# Designing a nanobody against a bacterial AMMECR1 domain-containing protein

The target, a bacterial AMMECR1 domain-containing protein: MLNQEEQQKLLNICKQTVEEYIKNNNILDWQIDDQNLNAHMGAFVSIYNKKELRGCVGMIKPQKPLWQTICDIAIAAATEDNRFISIQKDELIDLTYEINVLSVPKKINNWQDIILGIHGVIIKKGFRSGVFLPGVAADTGWGLEEFLSQLCYQKADLPPDAYKNDPEVEISIFTTQIIK

The starting nanobody, numbered sequentially along its chain: EVQLLESGGGLVQPGGSLRLSCAASGRTSSIVAMGWFRQAPGKGREFVATIHLKIGSTYYGDSVKGRFTISRDNSKNTAYLQMNSLRAEDTAVYYCAASESPDFFTDDGGAYDYWGQGTQVTVSS

Modelled complex:
């Protein structure tokens, strides 16, 4: 969990990285000593112009410090979300940013330990994988077994019952922290 | 449509080096990341490396980190994999892959939209 000071610093990194990239085509580098901002956590960045979504990009399986991941996905959200044209210089003053930080996924042995609405879930077998964020259950109205069956079938291209019947399936859980 | 063409595979002794190339052609402006996966006999595909083409950020599989370097030349629409300190366990068919989605400049093979035919790398004494 990031404390309030860490949250504000991460939001500032996100904002200034986008602004510098859009204005000058330059990628800022930062000197970050904070342990949590250097942890390898996944994240999503969402960019809004006056409450209208302008881009949303995430990284679920990070290999870099969180602050670096935010820099990468913030630029991608601003310029590479194909649903939208790139952020323009004249929009910058109107932008707001939302960051969702994912906890480090924890492998679990029992799918029944999953708490709908709290846990995001990663299911993996070999090269096949799928992910649902915590909010999916509320959006769909699914109970736990249906949620996991859909994750297997729709996202991982696995049998619907693989989460409970396939010993080679790995299940991991994570939580999210919203920063805005 | 994007086509990917790998080159540079071959036979090399342990401790040696090889450089793989992957040239992209066709609708290349739609791709945002290029990467490499490998498949050893009897095993599933394993992530090796990926690079975000515009930003330049790189990601590596644990087994190759520190030994392999991915790079790109955007003027040639080409990604390169420099493989140093090669070991017998690096023997595999190496596949180039490309993705149109910025969410997937990572190790998830299902996130890549285009794949090359593969090039054989054999590390043998």
């Amino acid at each position: 969990m990031l404390n309030q000071e860490e949250q504000q610093k991460l939001l500032n990194i996100c904002k200034q990285t986008v602004e510098e990239y859009i204005k000058n085509n330059n990628i800022l580098d930062w000197q970050i000593d904070d342990q949590n901002l250097n942890a390898h956590m996944g994240a999503f960045v969402s960019i809004y112009n006056k409450k209208e979504l302008r881009g949303c990009v995430g990284m679920i399986k990070p290999q870099k410090p969180l602050w670096q991941t935010i820099c990468d996905i913030a630029i991608a959200a601003a310029t590479e979300d194909n649903r939208f044209i790139s952020i323009q210089k004249d929009e910058l003053i109107d932008l707001t940013y939302e960051i969702n930080v994912l906890s480090v996924p924890k492998k679990i042995n029992n799918w029944q330990d999953i708490i709908l609405g709290i846990h995001g879930v990663i299911i993996k077998k070999g090269f096949r994988s799928g992910v649902f964020l915590p909010g999916v259950a509320a959006d769909t109205g699914w109970g736990l077994e249906e949620f996991l069956s859909q994750l297997c079938y729709q996202k991982a291209d696995l049998p619907p019952d693989a989460y409970k019947n396939d010993p080679e399936v790995e299940i991991s859980i994570f939580t999210t922290q919203i920063i805005k | 449509e994007v086509q990917l063409l790998e080159s540079g595979g071959g036979l090399v002794q342990p401790g040696g080096s090889l450089r793989l190339s992957c040239a992209a052609s066709g609708r290349t402006s739609s791709i945002v990341a290029m990467g490499w996966f490998r498949q050893a006999p009897g095993k599933g595909r394993e992530f090796v490396a990926t690079i975000h083409l515009k930003i330049g950020s790189t990601y590596y599989g644990d087994s190759v980190k520190g030994r392999f370097t991915i790079s790109r030349d955007n003027s040639k629409n080409t990604a390169y994999l420099q493989m140093n300190s090669l070991r017998a366990e690096d023997t595999a068919v190496y596949y180039c892959a490309a993705s149109e989605s910025p969410d997937f400049f990572t190790d998830d093979g299902g996130a890549y939209d285009y794949w090359g035919q593969g090039t054989q790398v054999t590390v043998s004494s």

Nothing here comes from measurement; every structure and every effect is predicted.

## CDR2 and the far end of CDR3

Does Lys54→Arg bring stronger predicted binding than the starting design has? No, the two are about level. In the binder's CDR2, lysine only grazes target Tyr21 and Glu80. Arginine hydrogen-bonds to the target's Tyr21 and Thr79 backbone and rests against Glu80, but binder Pro102 loses contact with target Val57, perhaps offsetting the gain. The starting design remains the parent sequence, on which the next mutant is built.

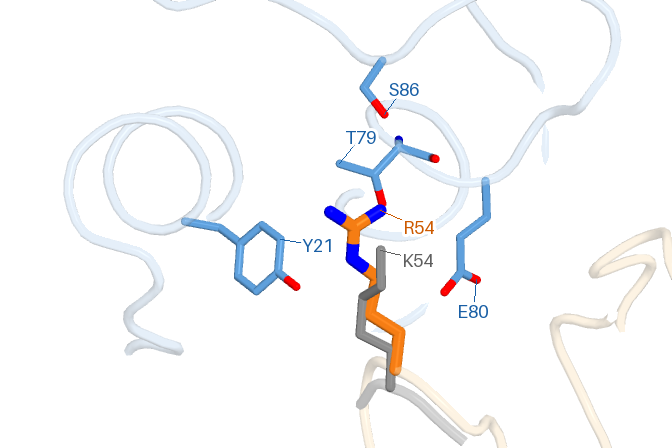
Lys54→Arg, with the old side chain in gray, the new one in orange, and target Tyr21, Thr79 and Glu80 in blue. Each close-up shows one of several predicted models, with close polar atoms joined by dashes; some don't hold up in repeat predictions, and the text doesn't count them.

Is predicted binding up, down or flat after Asp108→Ser and Gly110→Asn? Up, and this mutant becomes the parent sequence. In CDR3, serine keeps the aspartate's hydrogen bond to target Ser129. Where glycine merely brushes target Phe127, asparagine's amide bonds to the target backbone at Ser129 and Lys155. Binder Arg45 and Gly109 also engage Phe127. The new hydrogen bonds plausibly help, though neither mutation is tested alone.

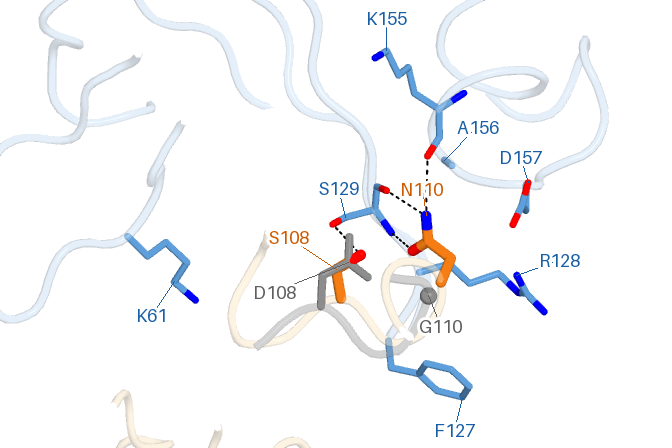
Asp108→Ser and Gly110→Asn beside target Phe127, Ser129 and Lys155.

## The middle of CDR3 and its CDR2 flank

Is Phe105→Tyr likely to reinforce the interaction? No, it is predicted to leave it much as it is. Either ring lies against target Ile60, and the added hydroxyl finds no hydrogen-bond partner. The binder keeps Phe105.

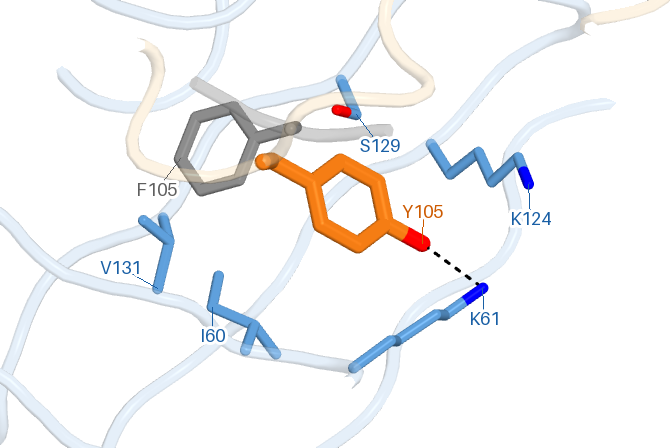
Phe105→Tyr near target Ile60, Ser129 and Val131.

What's the verdict on Asp103→Phe? Favorable: modelled binding is stronger. The aspartate only skims target Cys56, Val57 and Gly58. Phenylalanine settles between the target's strand residues Val57 and Met59 and its helix residues Asp72, Ile73 and Ala76. Next door, binder Phe104 gains contact with target Phe44, Val57 and Gly58. A ring probably suits this largely nonpolar patch better than a charge, which is costly to bury. The mutation carries forward.

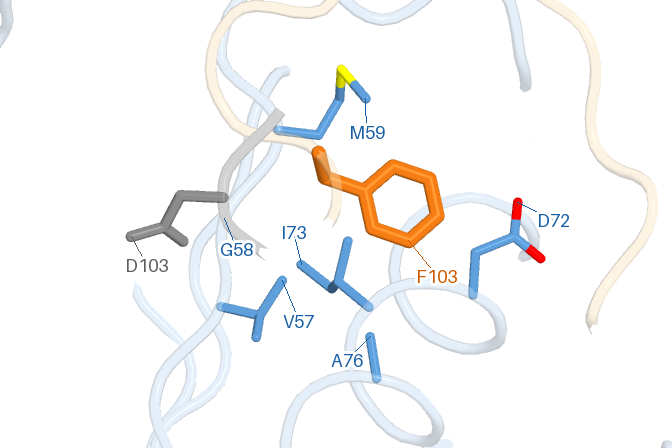
Asp103→Phe, with the old binder laid onto the new pose, among target Val57, Met59, Asp72, Ile73 and Ala76.

How does a mutant with Pro102→Ala and Phe104→Ile fare against the parent sequence? About equally in the prediction, so neither is kept. Proline sits against target Val57, Ala76 and Glu80, whereas alanine hardly reaches the surface. Isoleucine gives up Val57 but retains target Phe44 and Gly58, along with the backbone hydrogen bonds to Gly58 and Ile60. Those bonds need no particular side chain, which may explain the tolerance.

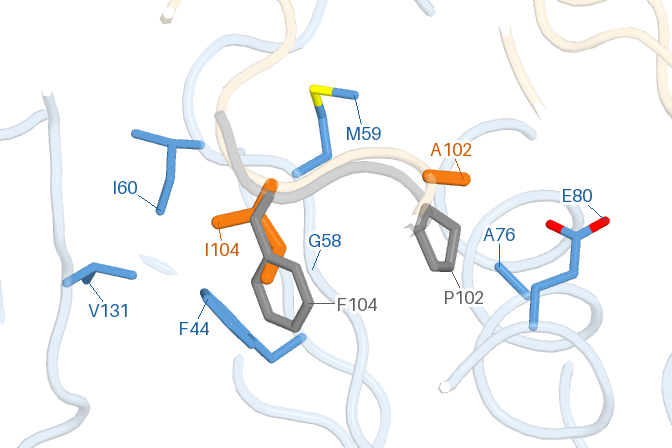
Pro102→Ala and Phe104→Ile with target Phe44, Gly58, Ile60, Ala76 and Glu80.

Do Tyr59→Val and Phe105→Ser strengthen binding? No, predicted binding weakens sharply, and both are dropped. In the current parent sequence, Phe105 nestles among target Ile60, Ile122, Ser129, Gly130 and Val131, while serine manages only a glancing touch on Ile60. In CDR2, valine keeps tyrosine's contacts with target Met59 and Gln63 but loses Lys64. Uncovering nonpolar surface is a likely cost, though the blame cannot be divided between the mutations.

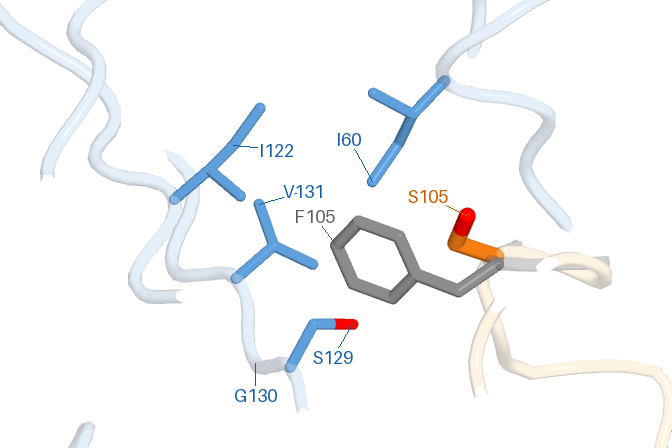
Phe105→Ser facing target Ile60, Ile122, Ser129, Gly130 and Val131.

## Polar positions in CDR2 and CDR3

Up, down or flat: where does binding go with Lys54→Asn and Ala111→Tyr? Up, by prediction, and both join the parent sequence. Asparagine turns lysine's faint contact with target Glu80 into a hydrogen bond. Alanine has no lasting partner, but tyrosine hydrogen-bonds to the backbone of target Ser129, and binder Asn110 now leans on target Arg128. Either mutation, or both, could be responsible.

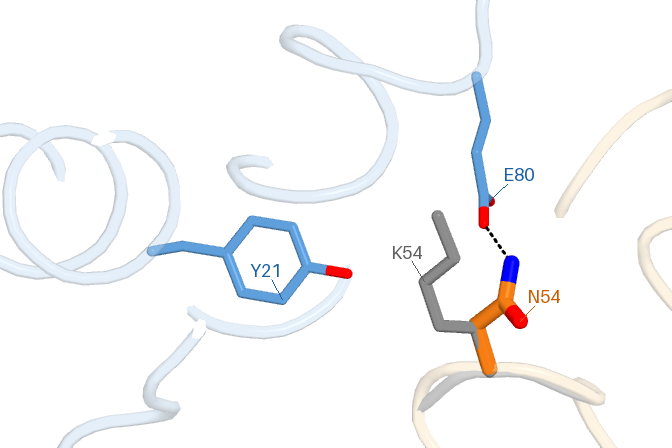
Lys54→Asn next to target Tyr21 and Glu80.

Is the interaction likely to be reinforced by Asp107→His? No, it is predicted to be undermined. Both side chains lie against target Lys61, but only aspartate forms a salt bridge with it. Histidine is mostly uncharged at neutral pH, so the lost charge pairing is the likely cause. The binder keeps Asp107.

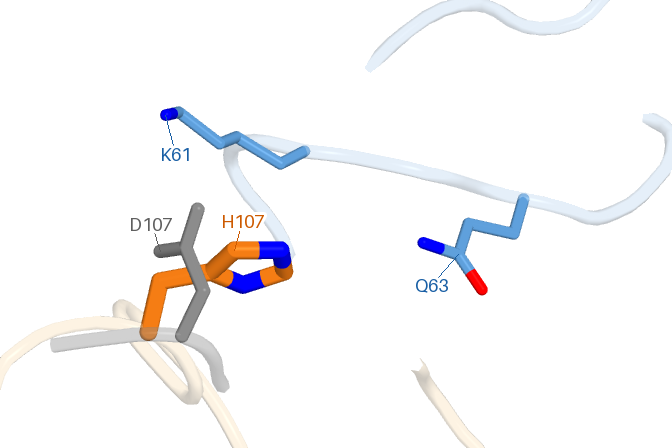
Asp107→His beside target Lys61 and Gln63.

## Along the target's strands and helices

What's the binding verdict on Tyr59→Ser with Phe105→Trp? Strongly unfavorable: computed binding is far weaker, and the pair is discarded. Serine loses tyrosine's contact with target Met59 and scarcely reaches Gln63. Tryptophan, despite its size, holds only target Ile122 and Ser129, giving up Ile60, Gly130 and Val131. Binder Phe103 and Phe104 also leave target Val57. The larger ring may fit poorly, but the missing tyrosine could matter as much.

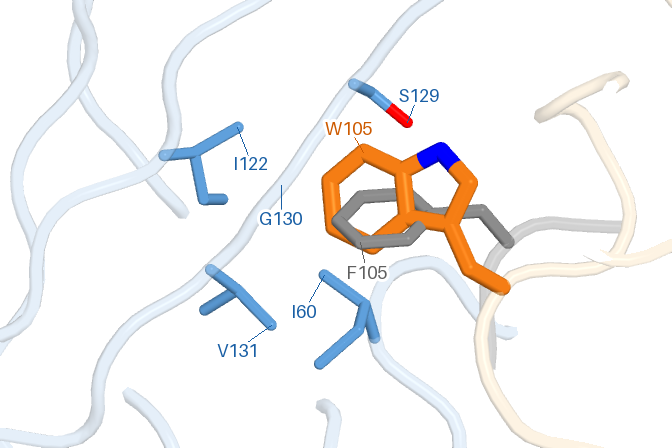
Phe105→Trp with target Ile60, Ile122, Ser129 and Val131.

How does the mutant carrying Pro102→Ser and Gly109→Tyr fare? Worse in the prediction, so the parent sequence stands. Serine trades proline's fit against target Val57, Ala76 and Glu80 for a hydrogen bond to Glu80. Tyrosine preserves glycine's backbone bond to target Phe127, lies against Phe127 and Arg128, and hydrogen-bonds to the latter. With so much gained, the contacts do not readily explain the decline.

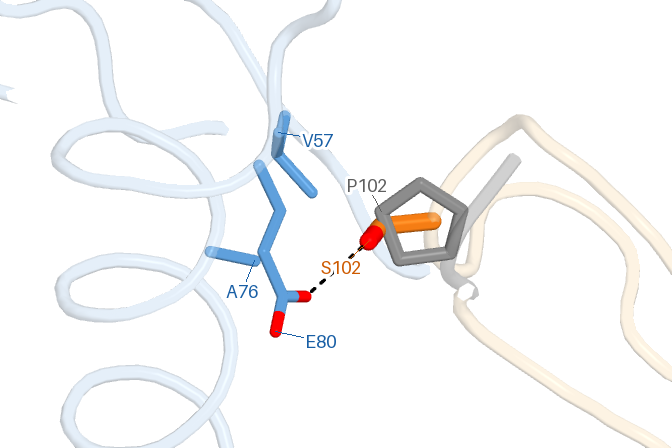
Pro102→Ser near target Val57, Ala76 and Glu80.

Do His52→Ile and Phe105→Glu bring stronger binding? No, modelled binding falls steeply, and neither is retained. Isoleucine cannot replace histidine's hydrogen bond from CDR2 to target Glu80 and finds no stable contact. Glutamate keeps only target Ile60 from the ring's former partners, probably because a carboxylate is ill suited to that nonpolar surface. Binder Phe103 also loses target Met59, Asp72 and Ile73, so the disruption extends beyond the mutated positions.

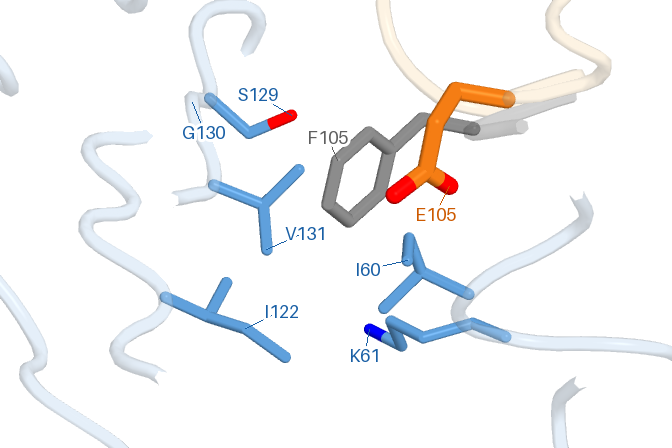
Phe105→Glu among target Ile60, Lys61, Ile122 and Val131.

Is binding up, down or flat after Pro102→Phe? Down, by prediction, so proline stays. The new ring keeps target Val57 and Ala76 and exchanges Glu80 for Met59. Meanwhile, binder Phe103 loses target Val57, Met59 and Asp72. The adjacent rings seem to compete for the same patch, a problem the small alanine tried earlier would not pose.

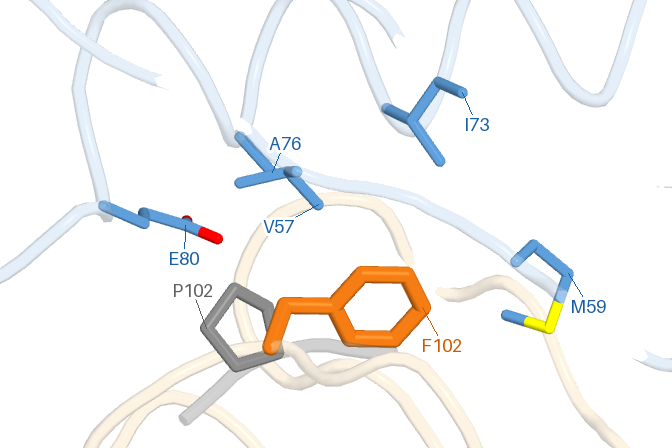
Pro102→Phe with target Val57, Met59, Ala76 and Glu80.

Are Tyr59→Arg and Pro102→Arg likely to reinforce the interaction? No, they are predicted to undermine it severely, and both are set aside. Binder Arg59 keeps target Met59 and bonds to the Lys61 backbone but loses Gln63. Binder Arg102 leaves proline's site for target Asp81 and Arg83, where the nearby positive charge probably repels it. Binder Phe103 again loses target Val57, Met59 and Asp72. Either arginine could contribute.

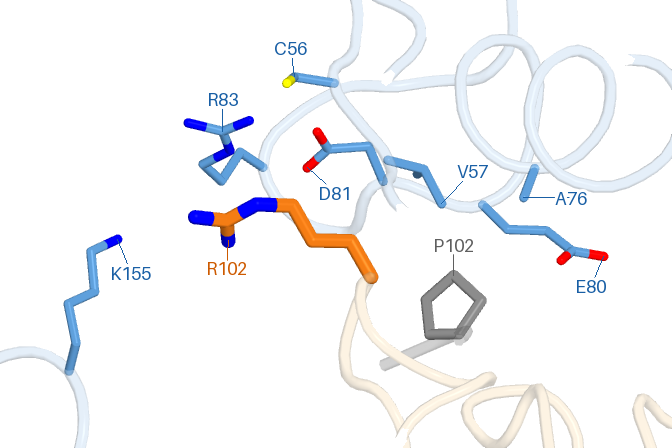
Pro102→Arg near target Val57, Glu80, Asp81 and Arg83.

What's the verdict on Phe103→Tyr? Unfavorable: expected binding is weaker, and phenylalanine stays. Its close fit gives way to loose contact with target Val57, Gly58, Met59 and Ala76, and binder Phe104 loses its backbone hydrogen bond to Gly58. Only a hydroxyl has been added, which suggests a snug site that disfavors polar groups, consistent with aspartate's poorer showing here.

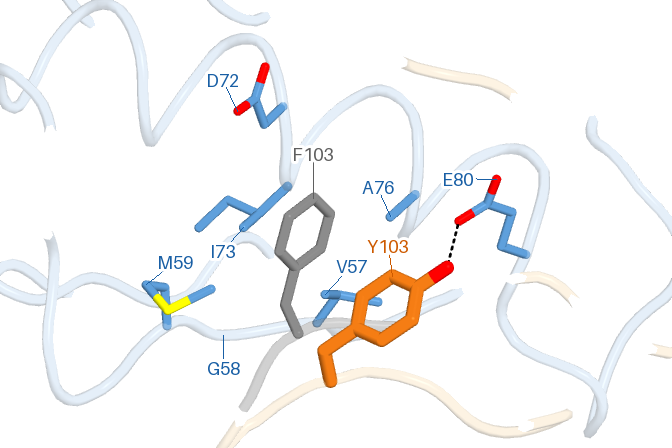
Phe103→Tyr among target Val57, Gly58, Met59, Ile73 and Ala76.

How does a mutant with Tyr59→Arg and Tyr111→Ile fare against the parent sequence? Far worse in predicted binding, and it is not kept. Arginine holds target Gln63 and engages Lys61 but abandons Met59. Isoleucine loses tyrosine's hydrogen bond to the target's Ser129 backbone. Binder Phe103 also slips off target Met59, Asp72 and Ile73. Tyr59 may help seat that ring, though this pair cannot establish it.

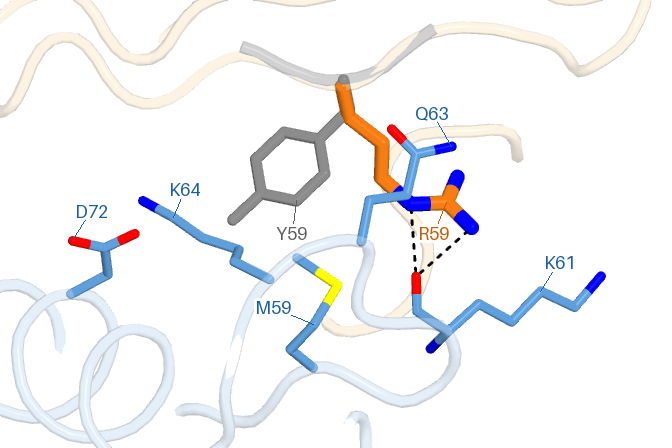
Tyr59→Arg beside target Met59, Lys61 and Gln63.

## The interface as a whole

The best design combines Lys54→Asn, Asp103→Phe, Asp108→Ser, Gly110→Asn and Ala111→Tyr. It is predicted to bind far better than the start, with a confidently modelled interface.

Its sequence: EVQLLESGGGLVQPGGSLRLSCAASGRTSSIVAMGWFRQAPGKGREFVATIHLNIGSTYYGDSVKGRFTISRDNSKNTAYLQMNSLRAEDTAVYYCAASESPFFFTDSGNYYDYWGQGTQVTVSS

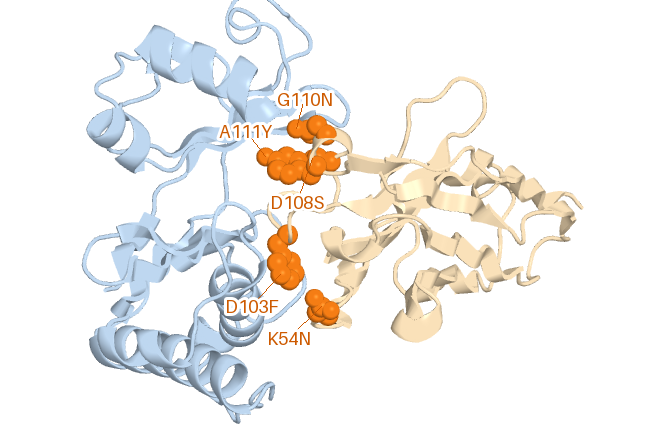
The final complex, with the target in pale blue, the binder in pale orange, and side chains that differ from the start as orange spheres.

The predictions favor a nonpolar center in the binder's CDR3. Position 103 gives the clearest evidence: phenylalanine, lodged between the target's strand and helix, beats both aspartate and tyrosine. Position 104 supplies backbone hydrogen bonds and tolerates isoleucine alongside Ala102. Position 105 appears to want a phenylalanine-sized ring. Tyrosine matches it in an earlier parent sequence, while serine, glutamate and tryptophan occur only in much poorer double mutants. Every mutant that replaces Tyr59 also does far worse, though always with a second mutation present.

Around that center, the predictions favor well-placed polar side chains, notably aspartate at 107 to pair with target Lys61. With support only from paired mutations, they also favor binder His52 and Asn54 facing target Glu80, and binder Ser108, Asn110 and Tyr111 around target Ser129. They argue against removing the salt bridge, adding bulk at 102 or putting polar groups at 103. Extra contacts alone are no guarantee, and the mutants that loosen Phe103 from its site are all predicted to bind more weakly.